The target was a DUF86 domain-containing protein from Candidatus Roizmanbacteria.

Target sequence: MTNVDILKRKLSQIQKYFAILRPIKKYEKEKIQKDEIIYGAVERYLYLLCQATIDFAEVVISFANLRKPGTYSEVFEILSEGDGLISHEISLKMKNMSGFRNILAHEYGQVKFEEVYKILTKDIDDINNFLDEIKVKIKLT

Starting nanobody, numbered sequentially along the chain: QLQLVESGGGLVQAGGSMRLSCAASRNIEYYIMGWHRQAPGKQRELVAKIASTSTDYADSVKGRFTISRDNTKNTVYLQMNSLKVEDTAVYYCAAHRSWLNDRYWGQGTQVTVSS

This is the structural model for those sequences.
């Protein structure tokens, strides 16, 4: 599998998780909060979306022959260095996203509903903005 | 919880300069820090923000105001030069992080620019 093929596969994984979450975002807030099956799916697919985004970013580092990161947060710092594949503002947002992913991985069920709902309906767009900036720089179709 | 305390406001004549400070109770490294202002009878508006090394300014203050931060002191500054009467407002320090649902405001400091 070529590096381009790996990038496209990782991007497809990200789009898959967006597609799963998209109809859930259309539910009433109270239904998402009170239906344990729906809420469990939101937490799980937000986690998977964040992880897939980090995995994609690591492949971009390899594809662009950049220095090796030591942490998930450093992945996004590296992508913004110098002329950068992403802006500093997107880098900061993606570093925060990796922090949220770590909270879900280690403190599952401890994130308050209001925080999860805000991420589902607002912060998730940061991932699309990140992808848009990468696509411009590395010319993915 | 992150607490923000503004200082440095007061009375200044038009054309003068003033520096506002915002002391944070915790590390601000991963926060987007900003200054907002609210003039009498107007809505609160963004004046300046700083994220990592990137700064952004309202058009009305570009070239006159400078935001900076000192992460070792957990402090953000707003240097205001060439002040105008229309800069009169209560100035609020703000901090937020997307994804982690952290948005905080200070109580504000009054800046009054007299002609």
């Amino acid at each position: 599998m070529t590096n381009v093929d790996i990038l496209k596969r990782k991007l497809s994984q990200i789009q898959k998780y967006f597609a799963i979450l998209r109809p859930i975002k259309k539910y009433e807030k109270e239904k998402i909060q009170k239906d344990e099956i729906i809420y469990g799916a939101v937490e799980r697919y937000l986690y998977l979306l964040c992880q897939a985004t980090i995995d994609f970013a690591e492949v971009v580092i390899s594809f662009a022959n950049l220095r090796k990161p030591g942490t998930y947060s450093e992945v996004f710092e590296i992508l913004s260095e110098g002329d950068g594949l992403i802006s500093h503002e997107i880098s900061l947002k993606m570093k925060n996203m990796s922090g949220f992913r770590n909270i879900l991985a280690h403190e599952y069920g401890q994130v308050k509903f209001e925080e999860v709902y805000k991420i589902l309906t607002k912060d998730i767009d940061d991932i699309n903005n990140f992808l848009d900036e990468i696509k411009v720089k590395i010319k993915l179709t | 919880q992150l607490q923000l305390v503004e200082s440095g406001g007061g009375l200044v004549q038009a054309g003068g300069s003033m520096r506002l400070s915002c002391a944070a109770s915790r590390n601000i490294e991963y926060y987007i820090m900003g200054w907002h202002r609210q003039a009498p009878g107007k809505q609160r508006e963004l004046v300046a923000k700083i994220a990592s090394t990137s700064t952004d300014y309202a058009d009305s203050v570009k070239g006159r105001f400078t935001i900076s931060r000192d992460n070792t002191k957990n402090t953000v500054y707003l240097q205001m030069n060439s002040l105008k009467v229309e800069d009169t407002a209560v100035y609020y320090c703000a901090a937020h992080r997307s994804w982690l649902n952290d948005r905080y405001w200070g109580q504000g400091t009054q800046v009054t620019v007299s002609s």

All structures and outcomes described here are predictions from a structural model, plausible but untested by experiment.

The first trial paired two replacements in the binder, Thr53Val in CDR2 and Leu100Val in CDR3. Thr53 had no lasting contact with the target, while Leu100 rested on the target's Asn96 and Phe100. The modelled interaction was essentially unchanged, so the starting design remained the incumbent, the best design so far. Val53 likewise found no steady partner, and Val100 lay against the target's Gly99 and Ile103, perhaps trading one small patch for another of similar worth.

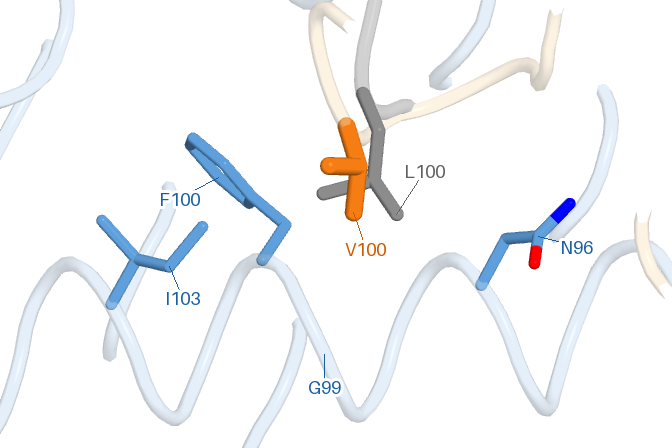
Leu100Val near the target's Asn96, Gly99, Phe100 and Ile103, with the old side chain in gray, the new one in orange and target residues in blue. Only one of the repeated predictions is pictured each time, with dashes for its possible hydrogen bonds; the discussion ignores those that don't recur across predictions.

In the second trial, Ser98Gln lengthened a CDR3 side chain that hydrogen-bonded to the target's Asp126. This was expected to reduce affinity and was set aside. The variant could not be placed reliably on the target, so its contacts were unknown. Glutamine can also donate hydrogen bonds, but it may have been too long for this spot.

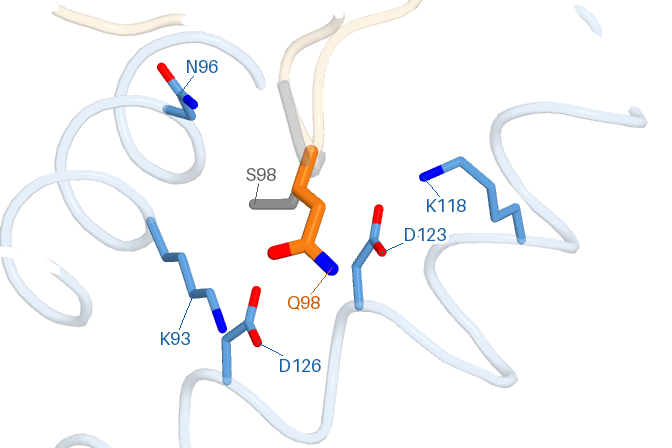
Ser98Gln among the target's Lys93, Asn96, Lys118, Asp123 and Asp126.

The third trial combined Trp99Val and Leu100Tyr. The binder's Trp99 was nestled among the target's helices, touching Cys50, Asn96, Met97, Phe100, Ile119, Asp123, Ile124, Asp126 and Ile127, with a backbone hydrogen bond to Asp123 and a hydrogen bond to Asp126. Its neighbor Leu100 touched the target's Asn96 and Phe100. The modelled interaction got weaker, and the incumbent stayed. No dependable binding arrangement emerged. Valine probably could not fill the space left by tryptophan, although this trial could not separate the two replacements.

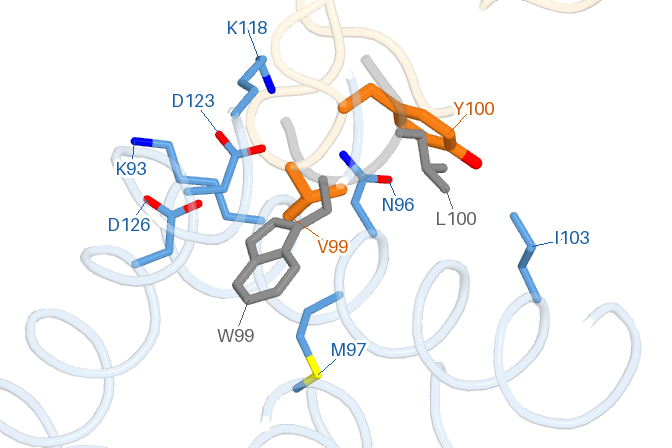
Trp99Val and Leu100Tyr overlaid on the earlier design's pose, with target residues including Asn96, Met97, Ile103, Asp123 and Asp126.

The fourth trial, Tyr30Trp, enlarged a CDR1 ring that leaned on the target's Leu92. Predicted affinity held about level, and the tyrosine was retained. Trp30 kept the Leu92 contact and also reached the target's Ser73 and Lys95. The site apparently accommodated either aromatic ring, and touching more of the target was no advantage in itself.

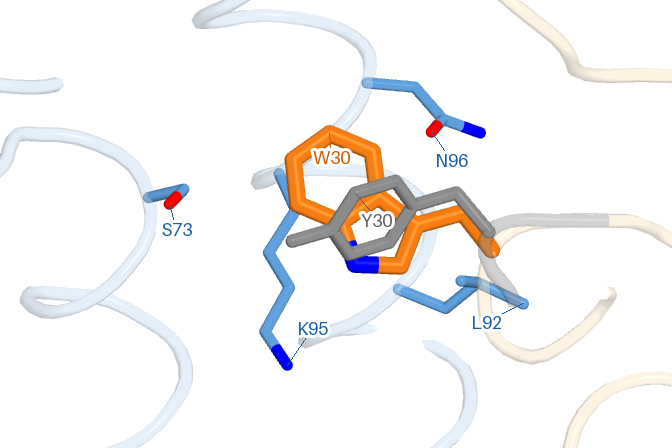
Tyr30Trp beside the target's Ser73, Leu92, Lys95 and Asn96.

Arg97His, the fifth trial, replaced a CDR3 arginine that lay against the target's Asn96. The modelled interaction weakened, leaving the incumbent in place. The variant's position on the target was uncertain. Histidine is shorter than arginine and usually uncharged, so either reach or charge could have mattered.

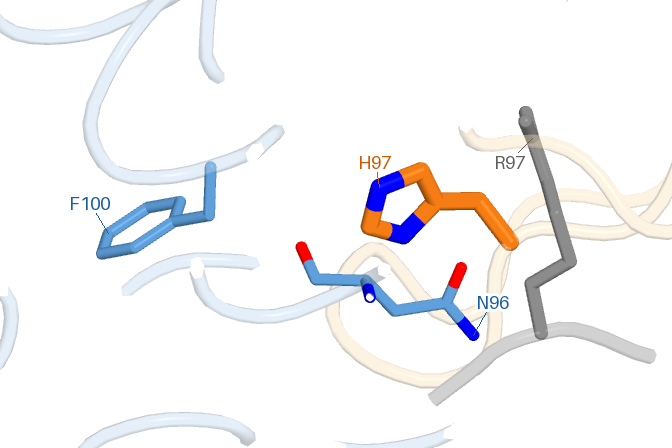
Arg97His with the target's Asn96 and Phe100.

The sixth trial made Thr53Leu, at a position still without a steady partner, together with Trp99Met, which removed the ring from the pocket around the target's Met97, Phe100 and Ile119. The pair was expected to reduce affinity and was dropped. The model settled on no trustworthy complex. Methionine is hydrophobic but has neither tryptophan's broad face nor its ring NH donor, a plausible cause, though Leu53 may have contributed.

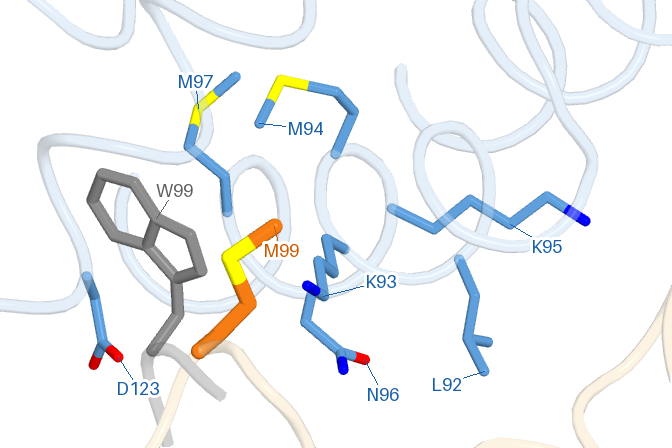
Trp99Met superimposed on the earlier design's pose, with the target's Leu92 through Met97 and Asp123.

In the seventh trial, Ser98Thr added a methyl group to the serine that hydrogen-bonded to the target's Asp126. The modelled interaction got stronger, and this variant became the incumbent. Thr98 only grazed the target's Lys93, Asn96, Lys118, Asp123 and Asp126, while in CDR2 the binder's Ser52 came to rest on the target's His88. The local contacts did not explain the gain. A compact, branched side chain may have steadied the loop in a way that the longer glutamine could not.

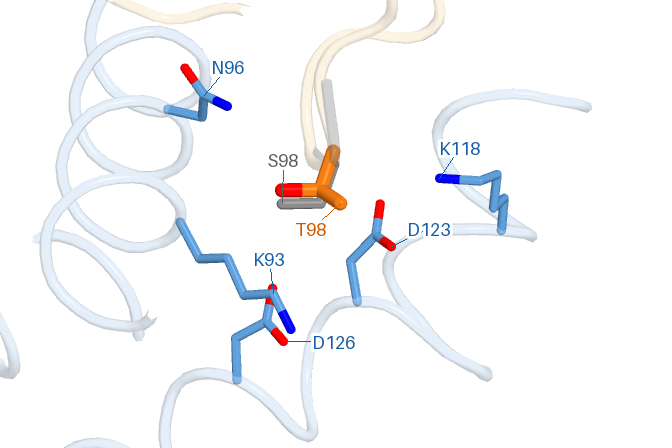
Ser98Thr among the target's Lys93, Asn96, Lys118, Asp123 and Asp126.

With Thr98 carried forward, the eighth trial introduced Arg97Thr where the arginine still touched the target's Asn96. A large reduction in affinity was predicted, and the replacement was discarded. There was no reliable complex to inspect. Like histidine, threonine lacks arginine's length and steady positive charge, which may have served the interface or the shape of CDR3 itself.

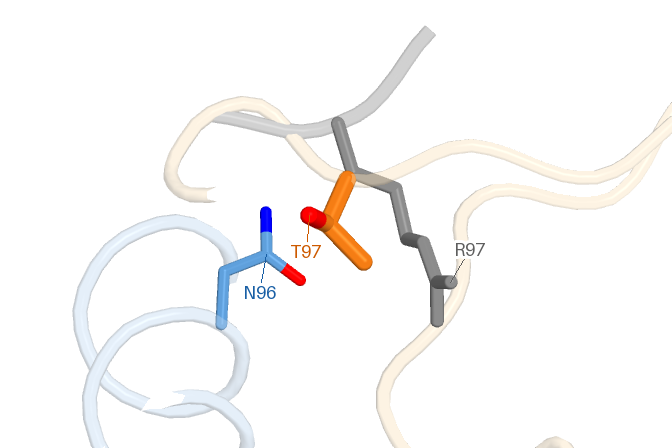
Arg97Thr next to the target's Asn96.

The ninth trial, Ser52Ala, removed the hydroxyl from the CDR2 residue now touching the target's His88. It was expected to enhance affinity greatly, and Ala52 joined Thr98 in the incumbent. The alanine sat against the target's His88, Glu89 and Leu92. Its binder neighbors also engaged: Thr53 and Ser54 made backbone hydrogen bonds to the target's Glu89, and Thr53 formed a further hydrogen bond to it. Burying a hydroxyl without a partner is costly, so a plain methyl group probably let the loop settle close enough for these bonds to form.

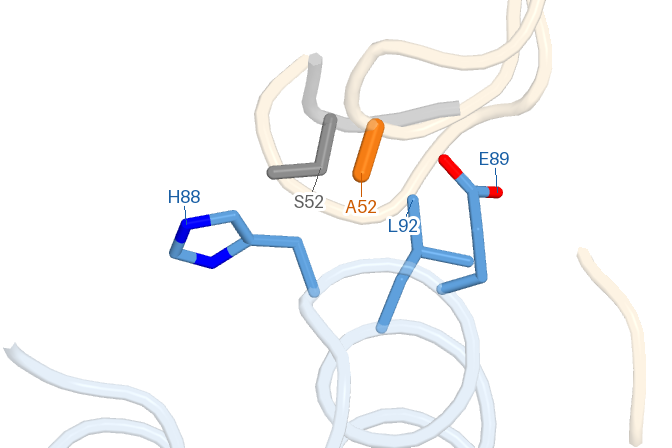
Ser52Ala with the target's His88, Glu89 and Leu92.

In this incumbent, the binder's Thr98 hydrogen-bonded to the target's Asn96, and the tenth trial changed it with Thr98Phe. The result was a weaker modelled interaction, so threonine stayed. Phe98 pressed against the target's Leu92, Lys93 and Asn96, but the hydrogen bond was gone. Elsewhere in the binder, Ala52 lost touch with the target's Glu89, Trp99 lost its backbone hydrogen bond to the target's Asp123, and Asn101 lost a hydrogen bond to the target's Lys118. The bulky ring seemed to make room for itself by shifting the surrounding interface.

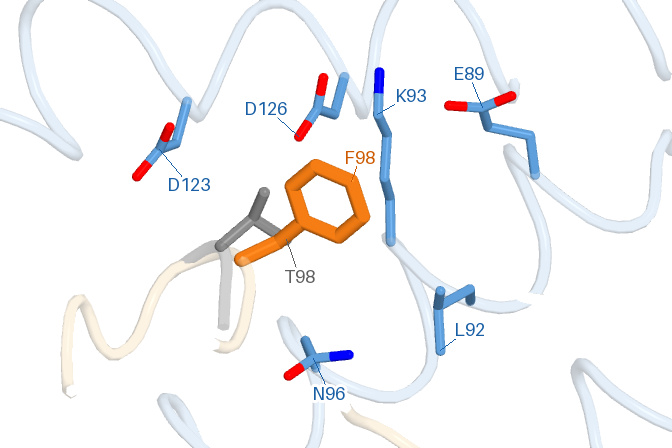
Thr98Phe amid the target's Glu89, Leu92, Lys93, Asn96, Asp123 and Asp126.

The eleventh trial made Trp99Phe alone, at the residue that filled the target's hydrophobic pocket and bonded to its Asp123 and Asp126. The modelled interaction got much weaker, and the incumbent stood. The variant had no well-defined placement. Aromatic character was evidently insufficient, most likely because phenylalanine is smaller and its ring cannot donate a hydrogen bond to an aspartate.

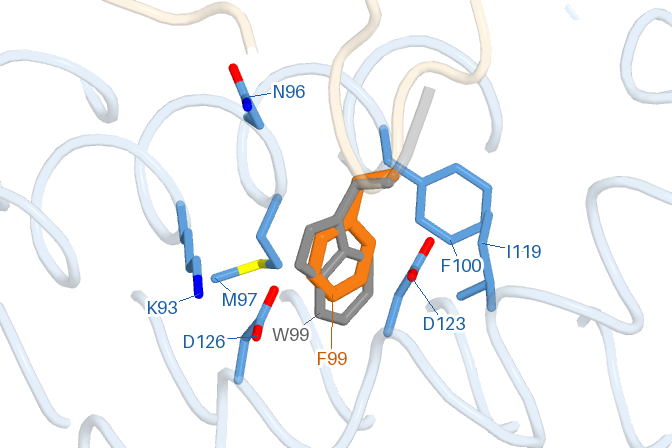
Trp99Phe with target residues including Met97, Phe100, Ile119, Asp123 and Asp126.

In the twelfth trial, Arg97Tyr put an aromatic ring in place of the arginine beside the target's Asn96. This was expected to reduce affinity sharply and was not kept. Again, the new contacts could not be established. Since histidine, threonine and tyrosine all fell short, a flexible, positively charged side chain seemed to matter more than bulk, though arginine's modest contact with the target did not explain such sensitivity.

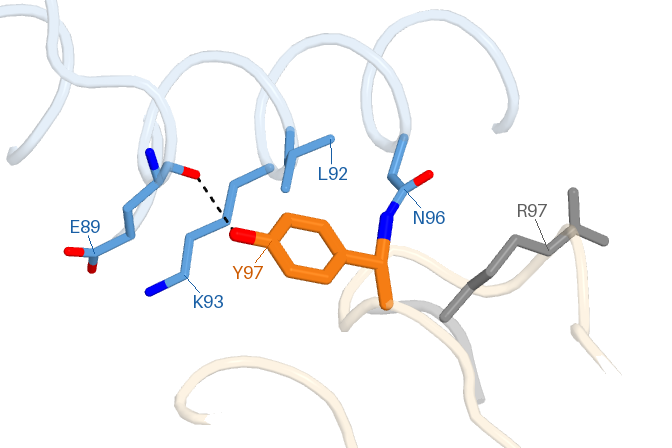
Arg97Tyr near the target's Glu89, Leu92, Lys93 and Asn96.

Ala52Leu, the thirteenth trial, enlarged the side chain that met the target's His88, Glu89 and Leu92. The modelled interaction weakened greatly, and alanine was retained. Leu52 still touched His88 and Glu89 but no longer Leu92. The binder's Glu29 gave up a salt bridge with the target's Lys95, moved away from the target's like-charged Glu77 and hydrogen-bonded to His88 instead. The binder's Tyr30 lost a hydrogen bond to the target's Ser73 while gaining contact with Leu92, and its Thr98 gained a backbone hydrogen bond to the target's Asn96. Leucine was probably too large for the close fit, pushing the binder into a less favorable position.

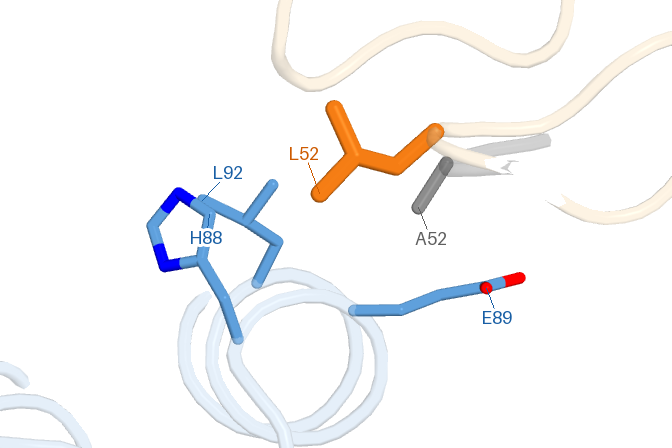
Ala52Leu with the earlier binder overlaid on the new pose, beside the target's His88, Glu89 and Leu92.

The fourteenth trial combined Leu100Tyr and Asn101His in CDR3. In the incumbent, Leu100 touched the target's Phe100, while Asn101 lay against the target's Lys118 and hydrogen-bonded to it. Together the replacements were expected to enhance affinity, and both entered the incumbent. Tyr100 covered the target's Asn96, Gly99 and Ile103, and His101 stayed against Lys118 while hydrogen-bonding to the target's Asp123. The binder's Trp99 no longer packed against the target's Asp126 but kept its hydrogen bond there. A flat ring may suit the helix surface left open by glycine, and histidine can donate a hydrogen bond to a carboxylate. Neither replacement could be credited alone, but the earlier loss with Leu100Tyr now looked more likely to have come from its companion, Trp99Val.

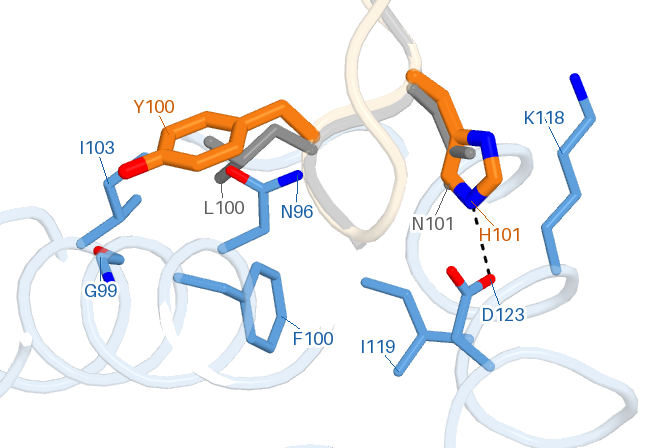
Leu100Tyr and Asn101His with target residues including Asn96, Gly99, Phe100, Ile103, Lys118 and Asp123.

In the fifteenth trial, Tyr30Ala trimmed a residue that by now hydrogen-bonded to the target's Ser73, rested on its Lys95 and made a backbone hydrogen bond to its Asn96. The modelled interaction became far weaker, and the incumbent was kept. Ala30 merely brushed the target's Leu92 and Asn96. The binder's Glu29 left the target's Glu77 and the salt bridge with Lys95 for a hydrogen bond to His88 and contact with Leu92. The binder's Ala52 parted from the target's His88, although Trp99 regained its packing against the target's Asp126. Given that tryptophan had been tolerated earlier, a large ring here probably helped hold CDR1 in position.

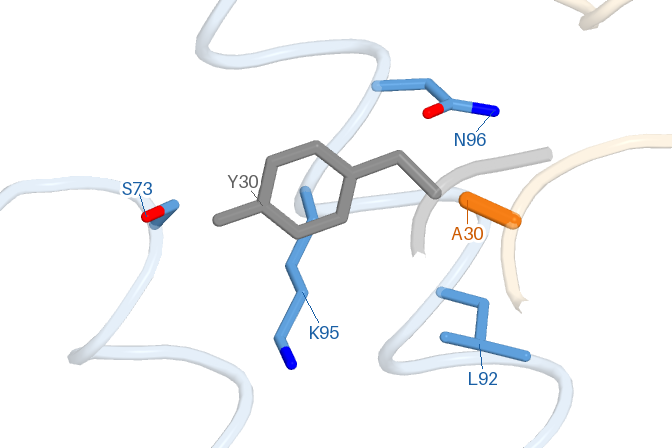
Tyr30Ala beside the target's Ser73, Leu92, Lys95 and Asn96.

The best design overall was that of the fourteenth trial, carrying Ser52Ala, Ser98Thr, Leu100Tyr and Asn101His. Its interface was predicted with confidence, and its modelled interaction was much stronger than that of the starting nanobody.

Final sequence: QLQLVESGGGLVQAGGSMRLSCAASRNIEYYIMGWHRQAPGKQRELVAKIAATSTDYADSVKGRFTISRDNTKNTVYLQMNSLKVEDTAVYYCAAHRTWYHDRYWGQGTQVTVSS

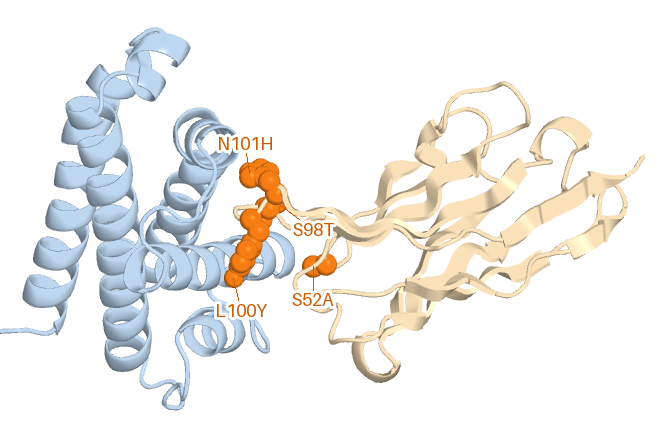
The whole final complex, with the target in pale blue, the binder in pale orange and the side chains that differ from the start as orange spheres.

Against this target, the predictions favored a binder anchored by Trp99, filling the pocket around the target's Met97, Phe100 and Ile119 and bonding to its Asp123 and Asp126. Around that anchor they favored arginine at binder position 97, a compact threonine at 98 bonding to the target's Asn96, and Tyr100 with His101 as a pair. In CDR2 they preferred a tiny nonpolar residue at 52, with Thr53 and Ser54 bonding to the target's Glu89. In CDR1 they preferred a large aromatic residue at 30, near the target's Ser73 and Lys95. They disfavored shrinking the binder's Trp99 or Tyr30, replacing its Arg97, and putting long or bulky side chains at 52 or 98, where the new contacts seen did not make up for those lost elsewhere.